Q: A lysine on a short helical stretch is the landmark of this site on pyridoxamine 5'-phosphate oxidase from Gammaproteobacteria, and the binder is a nanobody.

The target sequence is: MPKRMSISERESFLSEVQVGIVGIDEKKRSPRIVPLWYSFDPNIGITIIVKESSKKLKLLKLAMRFSICVQKATLPYKHVSVQGPIVDIRPCDDLIDLSKMVYRYMGDVAGTEYLNERSPEKSVVLVMKPEKWITADYT

The starting nanobody is: EVKLVESGGGLVQPGGSLRLSCAASGSISRFAAMGWYRQTPGKQRDLVADIFRNGLLIYGDSVKGRFTISRDNTKNTVYLQMNSLKPEDTAVYYCYGLDENLQTYWGQGTQVTVSS

The two are predicted to dock like this:
């Protein structure tokens, strides 16, 4: 049977570089499920970045909360699922917000190329405050 | 079918104040979010302020502490109180609303000019 993670264990797991599967409520339909880059800071919460023109942003503004599931794709398996309210929405700054996220997932060389080659498009930062946690450690 | 009409724009000196109003032709309780964006020529619209159905207020960094968004559901109106205005606040200000069907409604905009 899997073990439940301690507070320090689940926070450490979220800090690892892994793709988050974000669930967004879509009333009268199944939740929208999308893979997104995220970051986690225990004093701030879970941060995601979405394009300003996206349907994802409209759904997030309507729900004002989201869920995220992060998993280890190799044995031994682990996962953390967490949900909570959105507590901050603000314009994304490419130098402060976007670049940190890109370098986190892609590293310096590939990240620099990504930032140099991408089309300029406005993005929005959303921060969720963790409220409810579901964790499993199959170690 | 819901129309949004902005008013209260105009010319004001630096340090002055203006209050914008956004009157809706129907109940604003239908919107999950309402707010204000602004646009200067040649640039994309920037978030000024959002007010959400649950009462959360979000402000753009450049206006935080100076602007206050509020709503009056009985008058179907959203307000933007703009204090300590700067020349950089010069823009066309647009009211918007996002309904539960993901439809976004925009007003026609009102000009705010901050100049000595």
């Amino acid at each position: 049977m899997p073990k439940r993670m301690s507070i320090s264990e689940r926070e450490s797991f979220l800090s690892e570089v892994q793709v988050g599967i974000v669930g967004i409520d879509e009333k009268k339909r199944s939740p929208r499920i999308v893979p997104l880059w995220y970051s986690f800071d225990p004093n701030i919460g879970i941060t995601i970045i979405v394009k300003e023109s996206s349907k994802k942003l409209k759904l997030l503004k309507l729900a004002m909360r989201f869920s995220i599931c992060v998993q280890k794709a190799t044995l031994p398996y682990k996962h953390v699922s967490v949900q909570g309210p959105i507590v901050d929405i603000r314009p994304c700054d490419d130098l402060i917000d976007l670049s940190k996220m890109v370098y986190r997932y892609m590293g310096d060389v590939a990240g620099t190329e990504y930032l140099n080659e991408r089309s300029p498009e406005k993005s929005v930062v959303l921060v969720m405050k963790p409220e409810k946690w579901i964790t499993a450690d199959y170690t | 079918e819901v129309k949004l009409v902005e008013s209260g724009g105009g010319l004001v000196q630096p340090g002055g104040s203006l209050r914008l109003s956004c009157a809706a032709s129907g109940s604003i309780s239908r919107f999950a979010a309402m707010g204000w964006y602004r646009q200067t020529p040649g640039k994309q619209r920037d978030l000024v302020a959002d007010i959400f159905r649950n009462g959360l207020l979000i402000y753009g960094d450049s206006v935080k502490g100076r602007f206050t968004i509020s709503r009056d559901n009985t008058k179907n109106t959203v307000y933007l109180q703009m204090n300590s205005l700067k020349p950089e606040d010069t823009a066309v200000y647009y009211c918007y609303g996002l309904d539960e069907n993901l439809q976004t409604y925009w007003g026609q905009g009102t000009q705010v000019t901050v100049s000595s």

How do they meet?

A: All structures here are computed, and every statement about binding is a prediction from the modelled interface, not a measurement. Numbering runs sequentially along each chain, without an antibody scheme.

That lysine is the target's Lys61, which forms a salt bridge with the nanobody's Asp50. It shares its helical stretch with Lys55, Lys58, Leu59 and Leu62, which CDR3 covers with help from CDR1. CDR2 reaches target Met64 and a strand bearing Val87 and Ile89, while the framework meets Pro91 and Lys122. Each trial is compared with the parent, the best design so far.

Q: The first trial is Leu98Tyr, in CDR3. How does it fare?

A: It underperforms in silico. The parent's Leu98 rests against target Lys58 and Lys61, whose long carbon stems offer a greasy surface beneath their charged tips. The tyrosine variant has no reliable placement on the target. Its hydroxyl may be hard to accommodate there, though that is an inference.

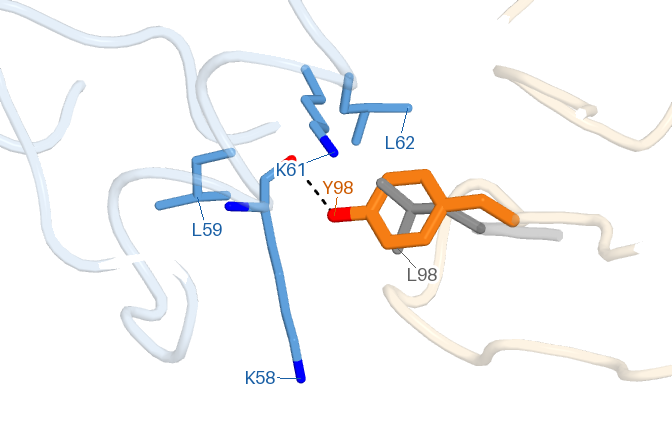
Leu98Tyr beside target Lys58, Leu59, Lys61 and Leu62, with the old side chain gray, the new one orange and target residues blue. Dashes in these pictures mark polar contacts in a single prediction; the discussion ignores those that don't recur across predictions.

Q: What about Ala32Leu, in CDR1?

A: Predicted affinity is lower. Ala32 sets its methyl group against target Leu62, and with leucine the model cannot settle on a bound arrangement. The spot may have room only for a small side chain.

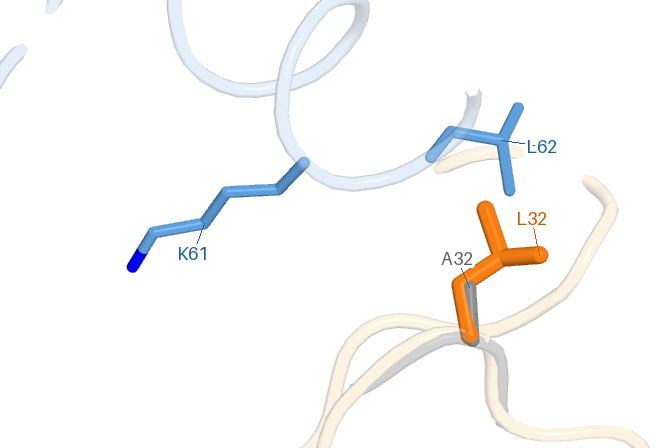
Ala32Leu, laid onto the parent's pose, with target Lys61 and Leu62.

Q: And Asp50Asn, in CDR2?

A: That change is predicted to be deleterious. Asparagine has nearly the shape of aspartate but lacks the charge needed for the salt bridge to target Lys61. No dependable complex emerges, which suggests that the charge helps hold this parent in place.

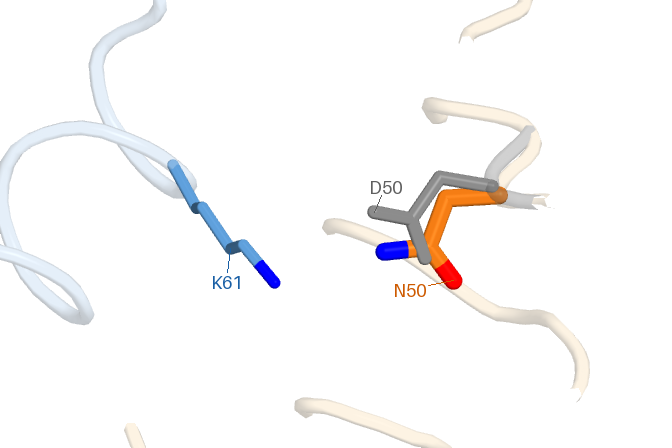
Asp50Asn, superimposed on the parent's pose, with target Lys61.

Q: What does Asn54Tyr do in the same loop?

A: It underperforms the parent in silico. Asn54 only grazes target Met64. An aromatic ring can pair well with methionine, but this variant's docking is uncertain, and so faint an original contact does not explain the loss.

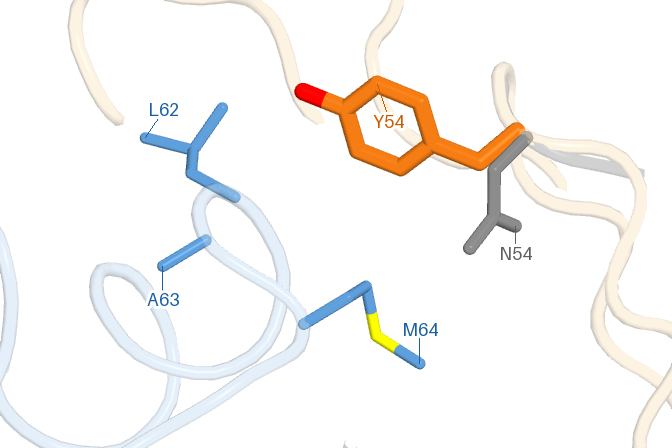
Asn54Tyr near target Leu62, Ala63 and Met64.

Q: How does Asp50Gln compare?

A: It lowers predicted affinity. Glutamine reaches farther than aspartate and can hydrogen-bond, but it cannot form a salt bridge with target Lys61, and the binding geometry is unresolved. Both amides fall short, pointing again to the missing charge.

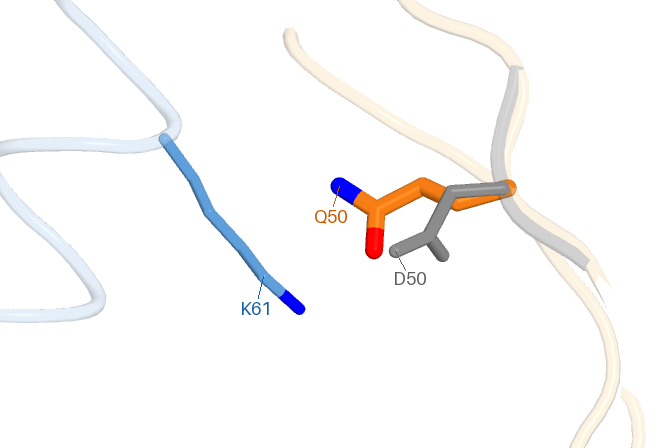
Asp50Gln, overlaid on the parent's pose, with target Lys61.

Q: What happens with Leu98Glu?

A: The prediction is that it is deleterious. An acid between target Lys58 and Lys61 sounds attractive, yet the model finds no convincing way to seat the variant. Leucine probably touches the stems of those lysines, where a carboxylate would give up water without necessarily reaching a positive tip.

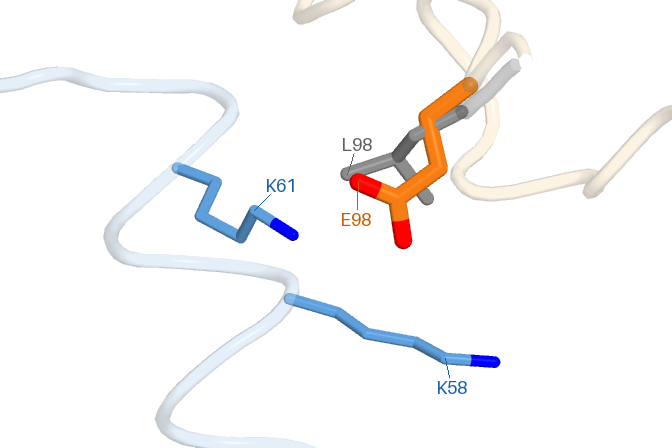
Leu98Glu with target Lys58 and Lys61.

Q: Further along CDR3, what about Leu102Asp?

A: Predicted affinity falls. The parent's Leu102 nestles among target Lys55, Lys58 and Leu59, while the aspartate variant cannot be placed with confidence. A short, charged side chain is presumably a poor substitute for that nonpolar contact, even with lysines nearby.

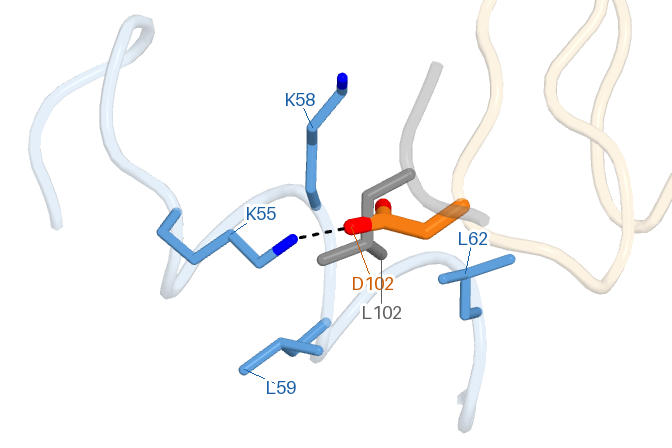
Leu102Asp with target Lys55, Lys58, Leu59 and Leu62.

Q: And Leu102Phe?

A: This variant underperforms in silico. Phenylalanine is hydrophobic too, but no trustworthy arrangement replaces leucine's fit against target Lys55, Lys58 and Leu59. Shape seems to matter as well, and a broad, flat ring may not suit the space.

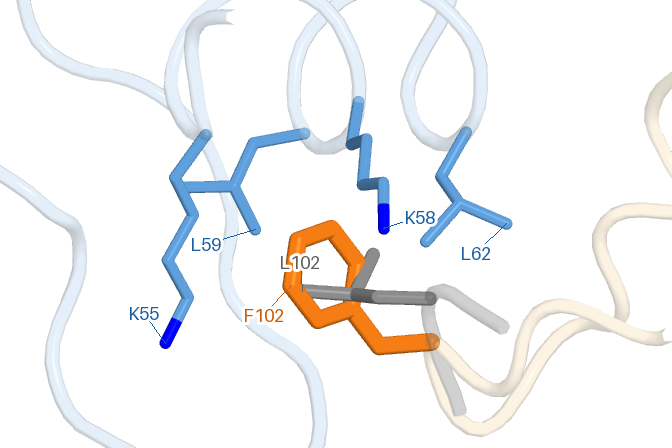
Leu102Phe among target Lys55, Lys58, Leu59 and Leu62.

Q: What does Leu102Lys give?

A: Lower predicted affinity. It would put a positive charge near target Lys55 and Lys58, and the modelled complex is again unreliable. With an acid, a ring and a base all trailing leucine, the position appears to prefer a medium-sized aliphatic side chain.

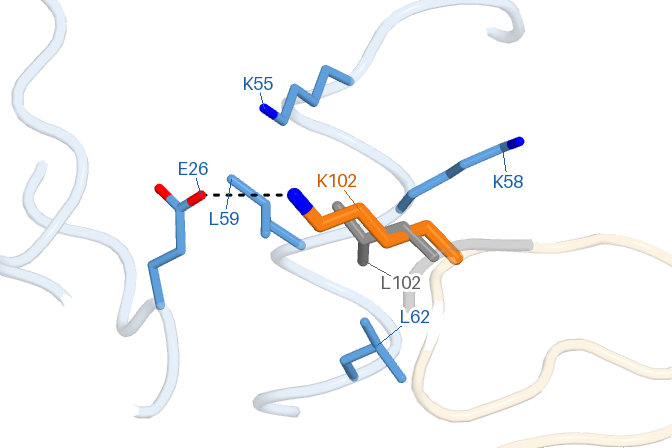
Leu102Lys with target Glu26, Lys55, Lys58, Leu59 and Leu62.

Q: How does Tyr96Leu, at the base of CDR3, turn out?

A: It is predicted to be deleterious. Tyr96 makes only a glancing contact with target Lys61, yet the leucine variant lacks a well-defined bound position. The contacts do not explain this, although the tyrosine might support the nanobody's own loop.

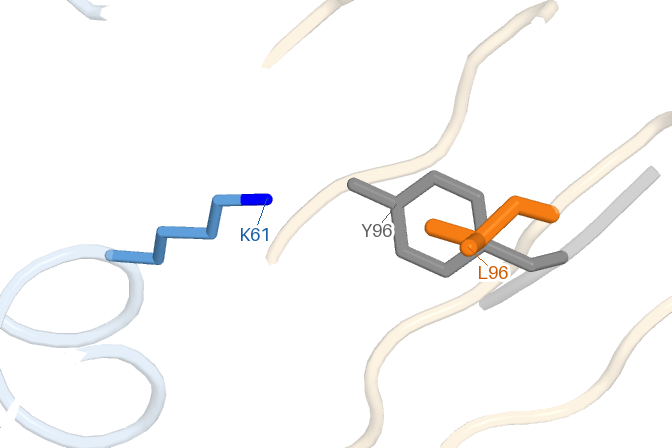
Tyr96Leu next to target Lys61.

Q: What about Leu98Lys?

A: In silico, it underperforms. Lysine keeps a carbon stem but brings a positive charge to where leucine meets target Lys58 and Lys61, and its docking is left in doubt. Repulsion may contribute, but glutamate also loses here, so a general dislike of polar groups is the simpler inference.

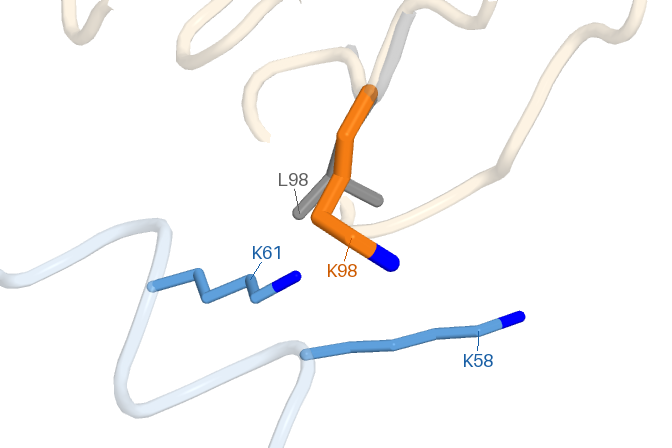
Leu98Lys, laid onto the parent's pose, with target Lys58 and Lys61.

Q: And Tyr96Trp?

A: Predicted affinity is below the parent's. Tyrosine's light touch on target Lys61 gives way to an uncertain complex, so an aromatic ring alone is not enough. Both a smaller and a larger replacement lose, for reasons the contacts leave open.

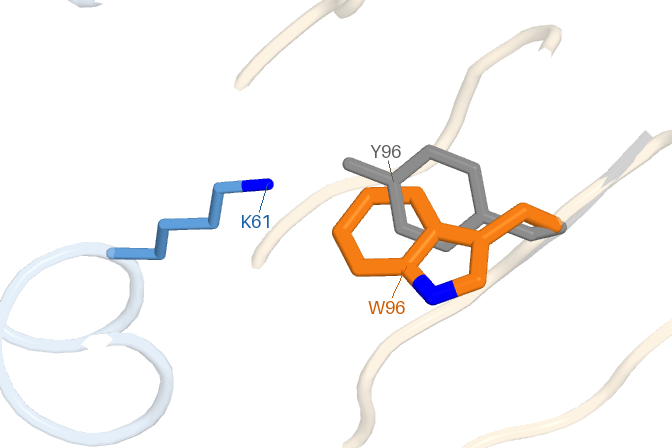
Tyr96Trp beside target Lys61.

Q: What is the effect of Arg30Ile, in CDR1?

A: It is predicted to be neutral. Neither arginine nor isoleucine keeps a lasting contact with the target, which fits the lack of effect. Elsewhere, the nanobody's Arg53 comes close to the like-charged target Lys27, with no evident net cost. The change is not kept, so the starting design is still the parent.

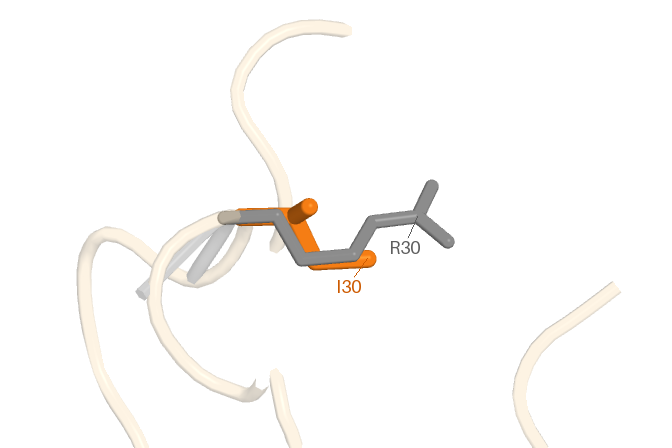
Arg30Ile, with no target residue close enough to be drawn.

Q: How does Leu98Phe do?

A: It outperforms the parent in silico and is carried forward. Phenylalanine keeps leucine's contacts with target Lys58 and Lys61 and extends to Leu62. A wider nonpolar face plausibly covers this patch better. Tyrosine differs only by a hydroxyl and underperforms, as do both charged residues, so the position seems to want a wholly nonpolar side chain.

The gain comes even though the nanobody's Asp50 loses its salt bridge to Lys61 in this model, so that bridge is not indispensable in every design.

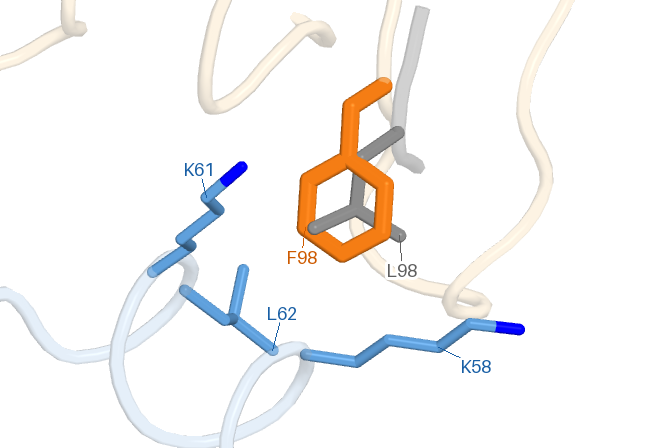
Leu98Phe with target Lys58, Lys61 and Leu62.

Q: With Phe98 in place, what does Glu100Leu do in CDR3?

A: Predicted affinity is much lower. In this parent, Glu100 both leans on target Leu62 and forms a salt bridge with Lys27. Leucine could offer the nonpolar contact but not the charge pairing, and the variant has no credible placement. The lost charge is a likely cause, and the parent keeps its glutamate.

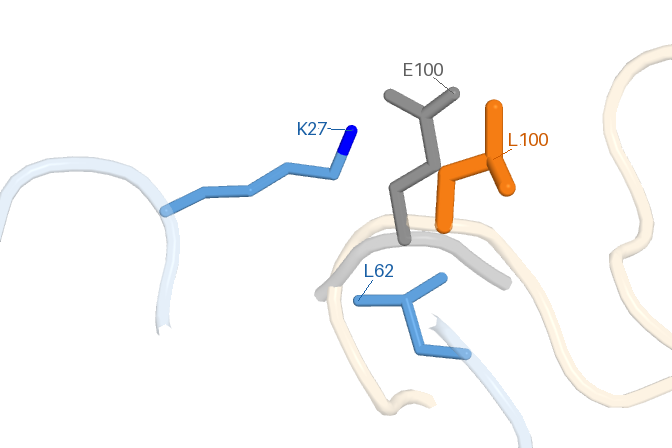
Glu100Leu with target Lys27 and Leu62.

Q: What about Ile58Tyr, in CDR2?

A: It is predicted to be strongly beneficial, and it joins Phe98 in the parent. The nanobody's Ile58 only brushes target Asp88 and Ile89 in the preceding model, whereas tyrosine lies along Ile89, Arg90 and Pro91. The longer, flat side chain apparently reaches strand surface that isoleucine leaves uncovered, and aromatic rings often sit well against proline.

The surroundings shift too. The nanobody's Asp50 regains its salt bridge to target Lys61, Leu56 meets target Ile86, and Asp61 meets target Pro91, while Leu102 loses touch with target Lys55. Some of the gain may therefore come from a reseating of the whole interface.

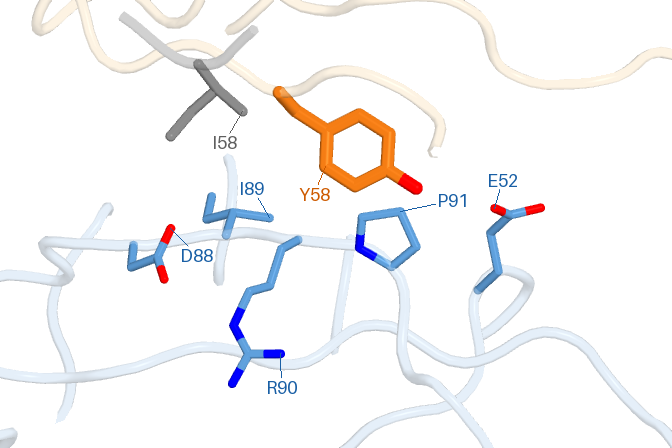
Ile58Tyr with target Glu52, Asp88, Ile89, Arg90 and Pro91.

Q: And Thr104Asp, in CDR3?

A: Predicted affinity is much higher, and the change is kept. Thr104 has no persistent contact with the target, but aspartate forms a salt bridge with Lys58. The nanobody's Leu102 also gains a backbone hydrogen bond to that lysine, and its Leu47 comes against target Glu52.

Acids at nanobody positions 98 and 102 are near the same lysine and underperform. The likely difference is that they replace useful nonpolar contacts, while Asp104 adds a charge pair from a previously idle position.

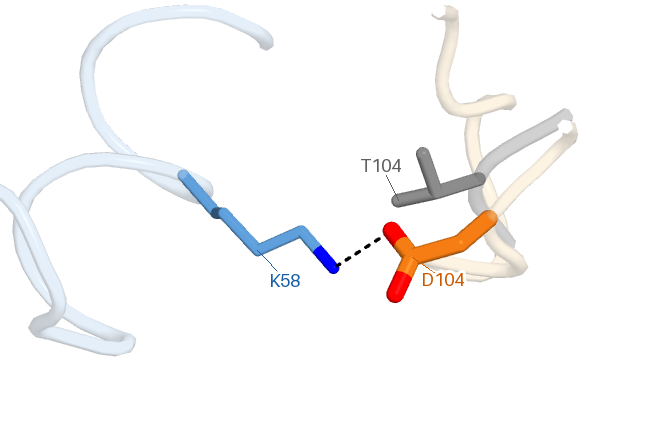
Thr104Asp with target Lys58.

Q: Which design comes out best overall?

A: The one combining Ile58Tyr/Leu98Phe/Thr104Asp. It far outperforms the starting nanobody in silico, and its interface is predicted with confidence.

Its sequence is: EVKLVESGGGLVQPGGSLRLSCAASGSISRFAAMGWYRQTPGKQRDLVADIFRNGLLYYGDSVKGRFTISRDNTKNTVYLQMNSLKPEDTAVYYCYGFDENLQDYWGQGTQVTVSS

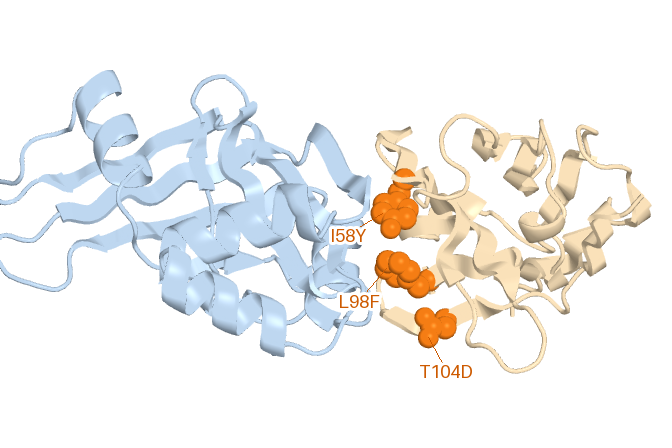
The whole final complex, with the target pale blue, the nanobody pale orange and the side chains that differ from the start as orange spheres.

Q: So what does this target want from a binder?

A: The predictions favor treating its helical lysines as both nonpolar surface and charge partners. For the surface, they favor nanobody Phe98 against target Lys58 and Lys61, Leu102 against Lys55 and Leu59, and a small Ala32 against Leu62. For the charges, they favor Asp50 opposite Lys61 and Asp104 opposite Lys58. Glu100 is also worth keeping, although in the final model it rests on Leu62 without the bridge to Lys27.

On the strand, the predictions favor the long aromatic Tyr58, which in the final model spans target Ile89, Arg90, Pro91 and Val124. The nanobody's Phe52 and Leu56 add hydrophobic contact around target Met64 and the strand, and its Asp46 pairs with target Lys122, though no trial tests those positions.

In the nanobody, the predictions argue against a charge or hydroxyl at 98, a charge or ring at 102, extra bulk at 32, neutral amides at 50 and leucine at 100. They also favor leaving Asn54 and Tyr96 alone, even though their starting contacts are faint. On this lysine-rich site, an added acid looks most useful where it can reach a lysine's tip without displacing a nonpolar contact.